The target is a DUF934 domain-containing protein from Betaproteobacteria.

Target sequence: MATLIRNRRIETGNPRSPEAGEVVRLEPHEDPAGVAARLATAARVEVNFPKFGDGRGYSIARLLRERYGYGGELRAVGEVARDNLSYLESAGFDAFELRDGEDPTEALAAFDDFSEAYQASAKRPVPLFRRRPA

Starting minibinder sequence: SDDEEYREVYDMLKDVLENYNVEEEEREILEKLMKDYKKFYKKRDPYKTRLLQGIIMDFLYYIMQRNKEQ

Co-folded model of the target and the binder:
């Protein structure tokens, strides 16, 4: 059973529970321009990582967050494991569906494995007093 | 050698940044990935170095392929 980490919290249960809106899914060969019109009503966006260390989804995440202004849940799925979580978060992911066999407690602790080099990073959370329009 | 591979990553990054359409947002994360890549290469951490090399090279490949599709 896959484990979901969202906003640095381990979530139990089915990570694919029904949603009120569309789940937009991107394979790493796809250009996010092709889904841009669907982002406004998406329940979440998922980006697939078919191999560990696949780097294509990092570009996709940056484009979604900055070029297309997507502010909703951006979930990394597939070969997602402890050692790439910090970089995925830095690229703009805020939800992580861990591959089978990952220890969620070790994965959660690993978010800071690479962060000592990124004191001022694009992944910094929006200040709590600020609100996010769509 | 390891030194040749390290230089090849930087050379490819330079080539892609100079000759392909790279979004500013992509440049920002690539720069952060390269900073960590350099750090772990100099610390002689082969696991983290190989991980970042793979991520960076796939990222650059994606940019090149996306440019060809235009």
């Amino acid at each position: 059973m896959a484990t979901l980490i969202r906003n640095r919290r381990i979530e139990t249960g089915n990570p694919r529970s029904p949603e009120a809106g569309e789940v937009v899914r991107l394979e790493p060969h796809e250009d996010p321009a092709g889904v841009a019109a669907r982002l406004a009503t998406a329940a979440r966006v998922e980006v697939n990582f078919p191999k560990f260390g696949d780097g294509r989804g990092y570009s996709i995440a940056r484009l979604l967050r900055e070029r297309y202004g997507y502010g909703g849940e951006l979930r990394a799925v597939g070969e997602v494991a402890r050692d790439n979580l910090s970089y995925l978060e830095s690229a703009g992911f805020d939800a992580f569906e861990l591959r089978d066999g990952e220890d969620p407690t070790e994965a959660l602790a690993a978010f800071d494995d690479f962060s000592e080099a990124y004191q001022a990073s694009a992944k910094r959370p929006v200040p709590l007093f600020r609100r996010r329009p769509a | 050698s390891d030194d040749e591979e390290y230089r090849e990553v930087y050379d490819m990054l330079k080539d892609v940044l100079e000759n392909y359409n790279v979004e500013e947002e992509e440049r920002e994360i690539l720069e952060k990935l390269m900073k960590d890549y350099k750090k772990f290469y100099k610390k002689r951490d082969p696991y983290k170095t190989r991980l970042l090399q793979g991520i960076i090279m796939d990222f650059l490949y994606y940019i090149m392929q996306r440019n060809k599709e235009q």

All structures and binding changes described here come from computational prediction, and none is a laboratory measurement.

The first candidate carries L52→F and ranks far worse than the starting design, which remains the reference. Binder L52, in helix 3, rests against target Y87. With phenylalanine there, the complex cannot be modelled reliably. A rigid aromatic ring may not fit the space that leucine fills.

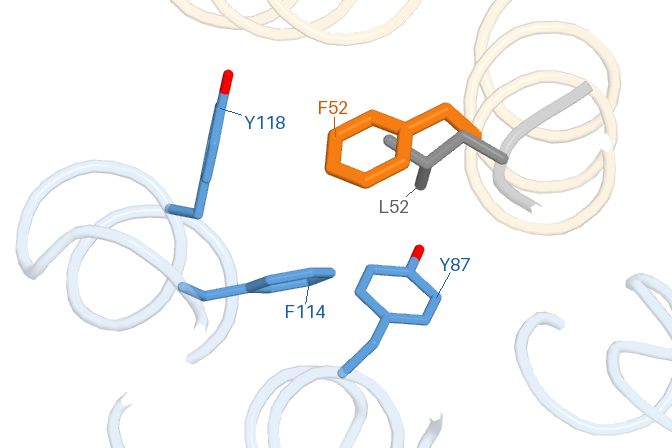
L52→F near target Y87, F114 and Y118, with the old side chain in gray, the new one in orange and target residues in blue. Only one of the repeated predictions is pictured each time, with dashes for its possible hydrogen bonds; the text follows the consensus of the predictions, so the two can differ.

K32→Y, in binder helix 2, ranks better and becomes the reference. The lysine only grazes target A122, whereas the tyrosine lies against target Y87 and S90. The ring probably helps by covering a surface that the flexible, charged side chain leaves unused.

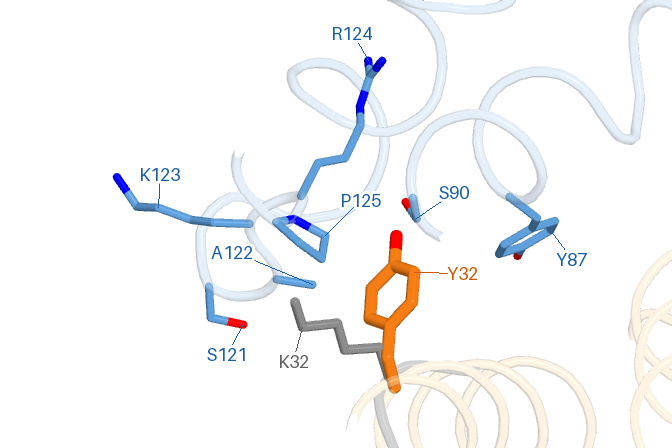
K32→Y with target Y87, S90 and the stretch from S121 to P125.

L33→W is inferior by the score and is dropped. Binder L33 contacts target Y87, and tryptophan adds contact with target Y58 and a hydrogen bond to target S90. However, the binder moves, and among other changes its E26 loses a hydrogen bond to target S59 and its I55 leaves target G53. The larger ring appears to gain local contacts at the expense of the overall fit.

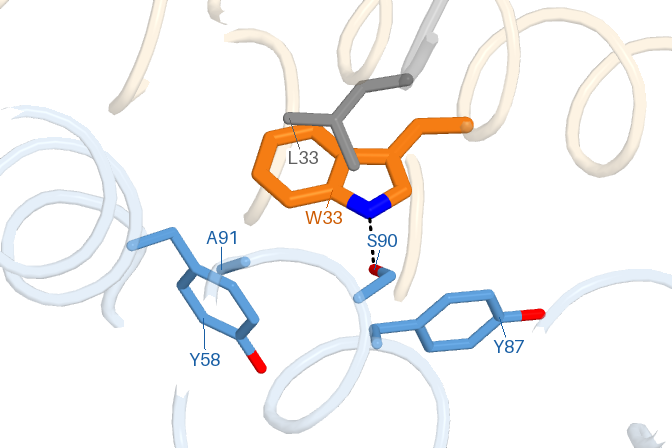
L33→W with target Y58, Y87, S90 and A91.

F59→L, in helix 3, is predicted to destabilize the complex strongly. Phenylalanine touches target Y58 and S59, while leucine reaches only S59. The binder settles differently, and its Y62 loses both a hydrogen bond to the backbone of target E30 and contact with target I60. The shorter, branched side chain seems unable to span this site, so the reference keeps F59.

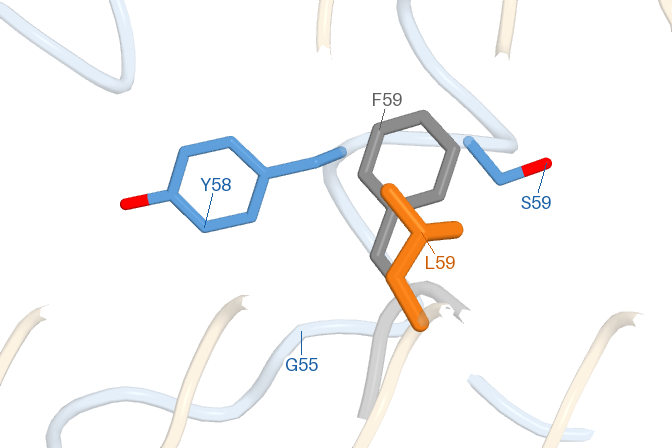
F59→L with target G55, Y58 and S59.

A candidate combining E26→L and L52→M ranks far worse and is discarded. In the reference, binder E26 in helix 2 hydrogen-bonds to target S59, and binder L52 meets target Y87. Leucine cannot make that hydrogen bond, and methionine changes the shape presented to the tyrosine. No dependable binding arrangement emerges, and the two effects cannot be separated.

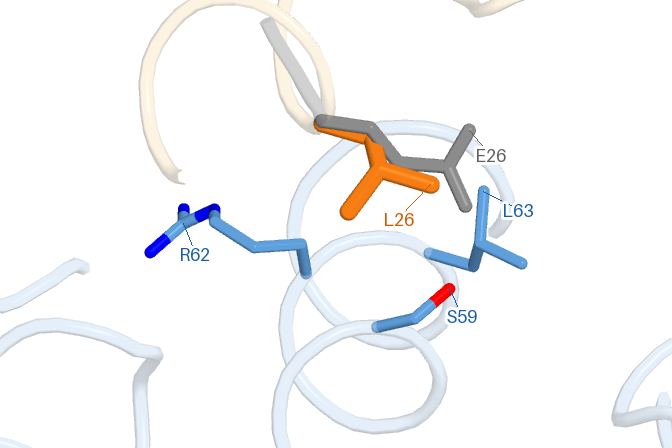
E26→L laid onto the reference pose, with target S59, R62 and L63.

G54→W together with F59→L is also far inferior by the score, with no credible placement of the binder. Binder G54, in helix 3, sits at the edge of contact with target G53, where tryptophan could crowd the target loop. Because F59→L is already strongly unfavorable alone, the result says little about the tryptophan. Neither mutation is kept.

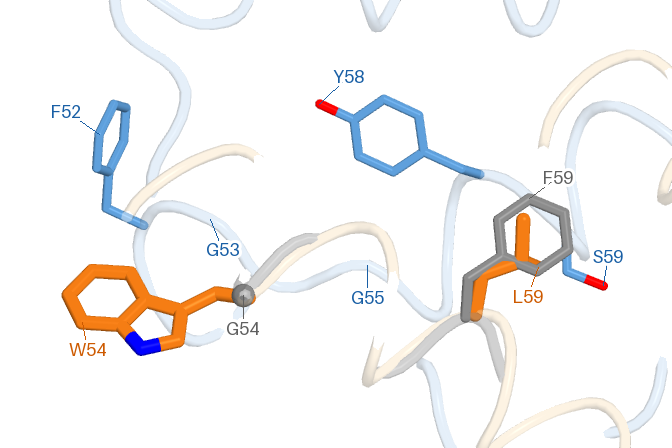
G54→W and F59→L laid onto the reference pose, with target F52, G53, G55, Y58 and S59.

Pairing F40→M with R66→A is predicted to destabilize the complex severely, and the reference stands. Binder F40, in helix 2, hardly reaches target Y87. Binder R66, in helix 3, hydrogen-bonds to target S59 and touches target D31 and L63, none of which alanine is likely to reach. This loss could explain why the docking becomes uncertain, but so could a disturbance of the binder's own packing at position 40.

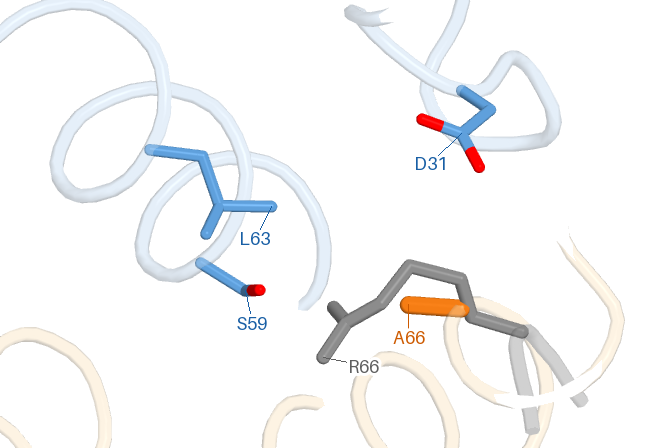
R66→A laid onto the reference pose, with target D31, S59 and L63.

The candidate with F40→S and D58→G ranks far worse, gives no trustworthy complex and is rejected. Binder D58, in helix 3, forms a salt bridge with target K51 and a hydrogen bond to the backbone of target G55. Glycine removes the carboxylate and tends to loosen helices, while serine at position 40 replaces a large hydrophobic group with a small polar one. Either could be responsible.

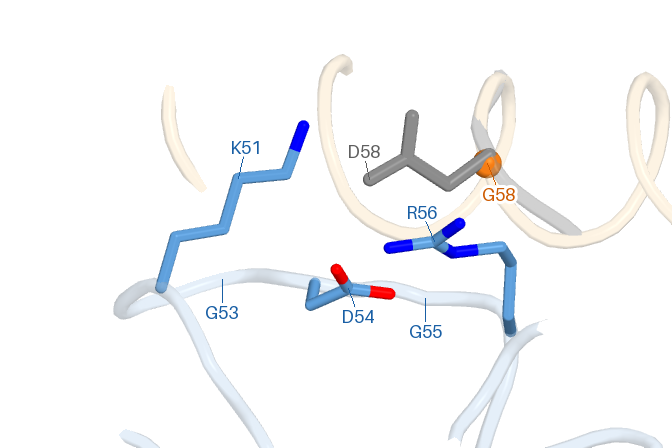
D58→G laid onto the reference pose, with target K51 and G53 through R56.

F59→M is superior by the score and joins K32→Y in the reference. Methionine keeps the contacts that phenylalanine makes with target Y58 and S59 and adds one with target G55, although binder R66 loses its hydrogen bond to target S59 in this model. A long, unbranched side chain can plausibly follow this surface and reach Y58, which leucine fails to do.

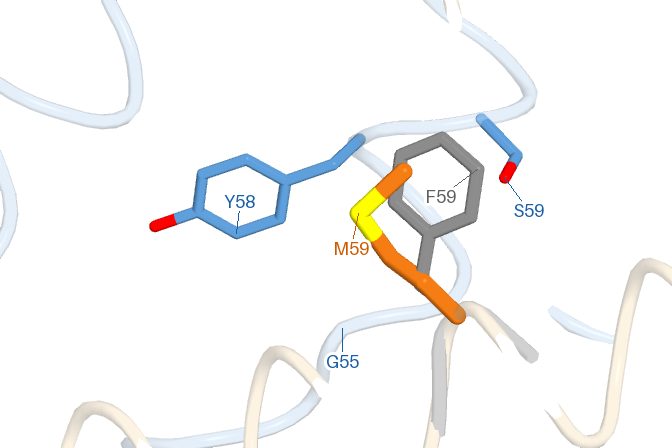
F59→M with target G55, Y58 and S59.

E25→G with G54→S ranks far better, and both mutations are carried forward. Binder E25, in helix 2, forms a salt bridge with target R62 but also lies near the like charge of target E66. Glycine gives up the bridge, removes the repulsion and makes a backbone hydrogen bond to E66. At position 54, serine turns a marginal contact into a hydrogen bond with the backbone of target G53. Both changes are chemically reasonable sources of the gain, and neither is tested alone.

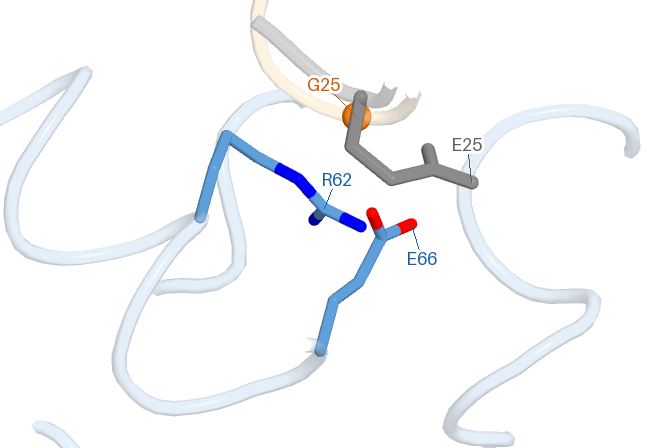
E25→G with target R62 and E66.

E26→R is predicted to destabilize the complex strongly, so the glutamate stays. Binder E26 hydrogen-bonds to target S59 and lies along target R62. Arginine still touches both, but it loses the hydrogen bond and brings a positive charge close to target R67. Binder Y62 also loses its bond to the backbone of target E30. An acidic hydrogen-bond acceptor appears better suited to this arginine-flanked patch.

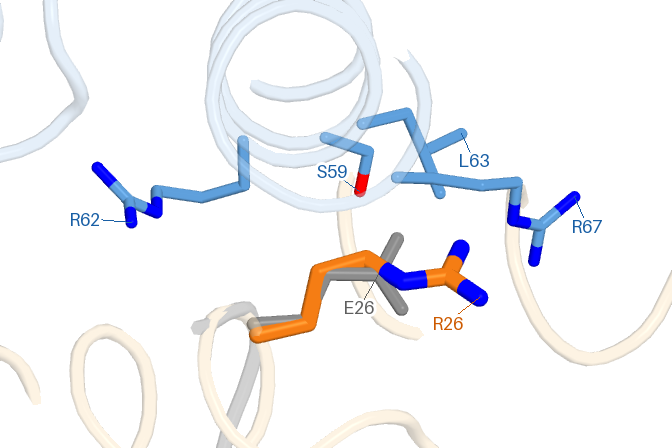
E26→R with target S59, R62, L63 and R67.

Combining K48→T and I55→Y in helix 3 gives a candidate that ranks far worse and is not retained. Binder K48 only brushes target D83, and threonine makes no consistent contact. Binder I55 fits against target G53, G55 and Y58, with a backbone hydrogen bond to G53. Tyrosine bonds to the backbone of target F52 instead, and the binder is displaced. Excess bulk against the glycines is a likely cause, though K48→T may contribute.

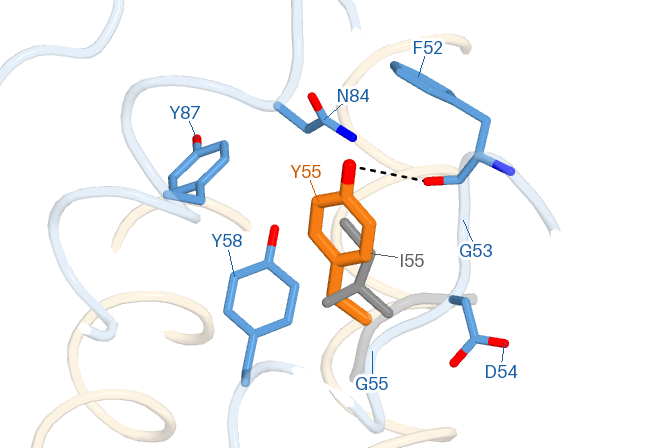
I55→Y with target F52 through G55, Y58, N84 and Y87.

E28→F with L51→A is inferior by the score, leaving the reference unchanged. In helix 2, phenylalanine removes an acid near target E66 and reaches target Y118. In helix 3, alanine keeps the contact of binder L51 with target F52 but not with target D83. Binder M59 also separates from target S59, and binder Y62 loses its bond to target E30. The new aromatic contact apparently does not offset these losses.

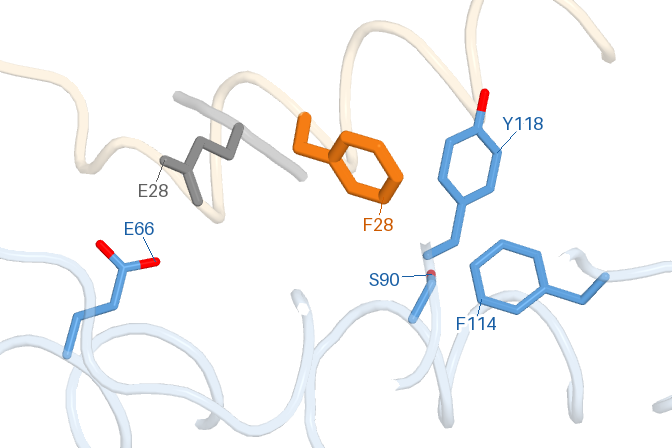
E28→F with target E66, S90, F114 and Y118.

D36→L, in helix 2, ranks about level with the reference and is not adopted. Aspartate hydrogen-bonds to target Y87, whereas leucine only rests against it, and binder Y32 loses its own contact with that ring. The hydrogen bond seems dispensable, or hydrophobic contact may compensate for it.

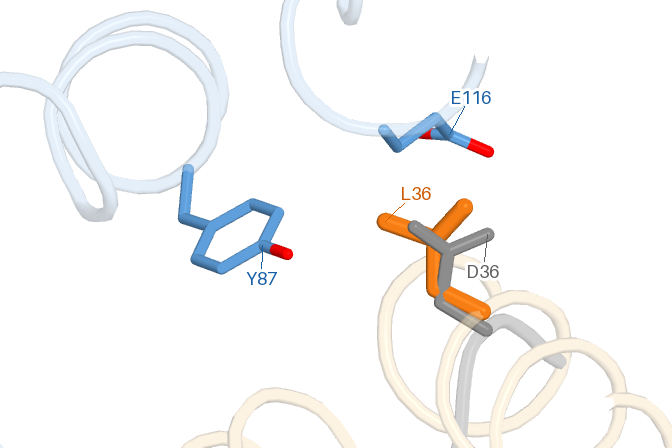
D36→L with target Y87 and E116.

The reversion M59→F leaves the score essentially unchanged, and methionine is retained. Phenylalanine again contacts target Y58 and S59 without reaching target G55. The earlier advantage of methionine is thus not evident once the binder carries G25 and S54. The feature shared by both tolerated residues, and missing with leucine, is contact with target Y58.

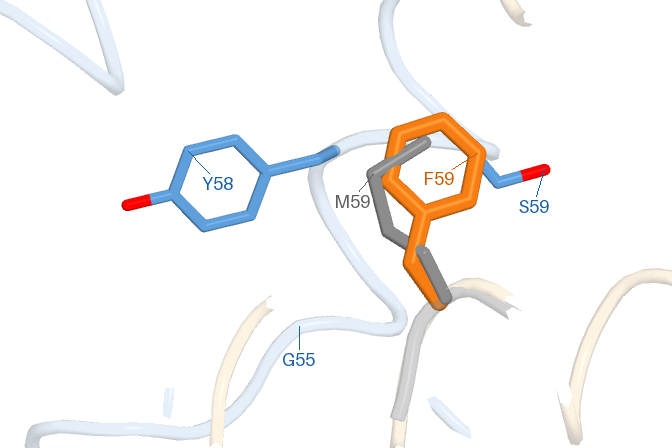
M59→F with target G55, Y58 and S59.

E28→Q plus Y47→H has no clear predicted effect on stability, and neither is kept. Glutamine removes the negative charge near target E66 without forming a lasting contact. Histidine, in helix 3, gives up the hydrogen bond from binder Y47 to target D83. Either both interactions matter little, or a small gain cancels a small loss.

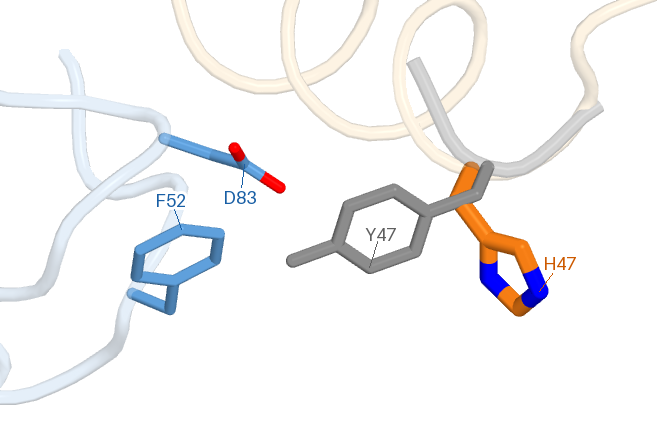
Y47→H with target F52 and D83.

A candidate with E23→Y and L51→A ranks alongside the reference and does not replace it. Binder E23, in a loop, trades its salt bridge with target R67 for tyrosine contacts with target L63, E66 and R67. Binder A51 again touches only target F52. Binder Y62 loses its bond to target E30 here too, so that loss does not always lower the ranking. Likewise, L51→A need not be the cause of the earlier decline with E28→F.

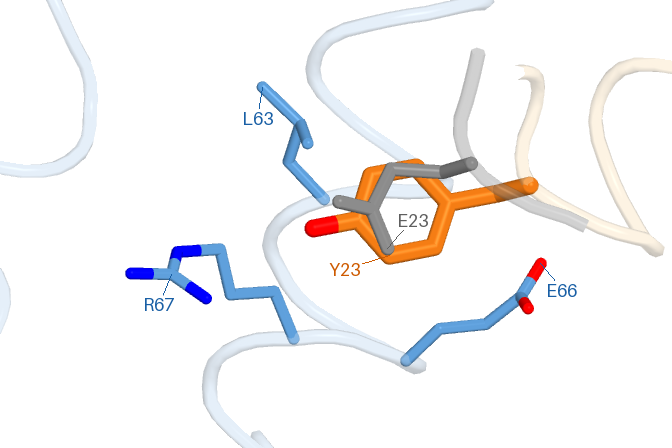
E23→Y with target L63, E66 and R67.

Y32→A makes no appreciable difference to the score, and the tyrosine stays. In this reference, binder Y32 contacts target Y87 and Y118, while alanine retains only Y118. The ring therefore appears unnecessary at this stage. The earlier gain from K32→Y may partly reflect removal of the lysine, or later mutations may have made the ring redundant.

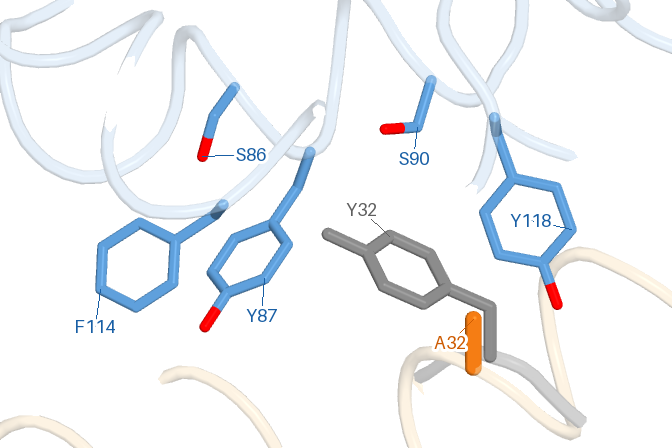
Y32→A with target S86, Y87, S90, F114 and Y118.

The best design carries E25→G, K32→Y, G54→S and F59→M. It ranks far better than the starting design, and its interface is predicted with confidence.

Final sequence: SDDEEYREVYDMLKDVLENYNVEEGEREILEYLMKDYKKFYKKRDPYKTRLLQSIIMDMLYYIMQRNKEQ

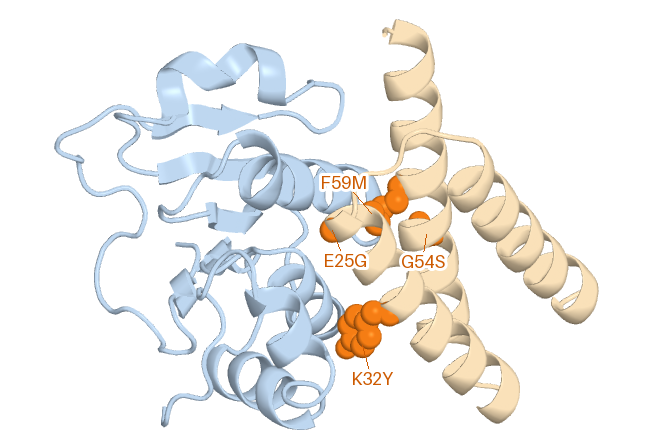
The final complex, with the target in pale blue, the binder in pale orange and side chains that differ from the start as orange spheres.

For this target, the predictions favor an interface built on binder helices 2 and 3, with moderately sized hydrophobic residues at its center. Leucines at binder positions 33 and 52 suit target Y87, and isoleucine at 55 suits target G53, G55 and Y58. Larger aromatics rank worse at all three, although the one at 55 is tested only in a pair. Binder position 59 needs enough reach to meet target Y58, which methionine and phenylalanine provide and leucine does not.

Around this center, the predictions favor glutamate at binder position 26, bonded to target S59, and disfavor arginine there. Glycine at 25 beside target E66 and serine at 54 beside target G53 give the largest predicted gain as a pair. Binder D58, which engages target K51 and G55, and binder R66, near target S59, are best preserved along with binder F40, though the evidence comes only from double mutations. Binder I29 and Y62 also contact the target but are never varied. Binder positions 23, 28, 32, 36, 47 and 51 each tolerate at least one substitution. Overall, the predictions favor small polar contacts at the margins and argue against added bulk that moves the helices out of place.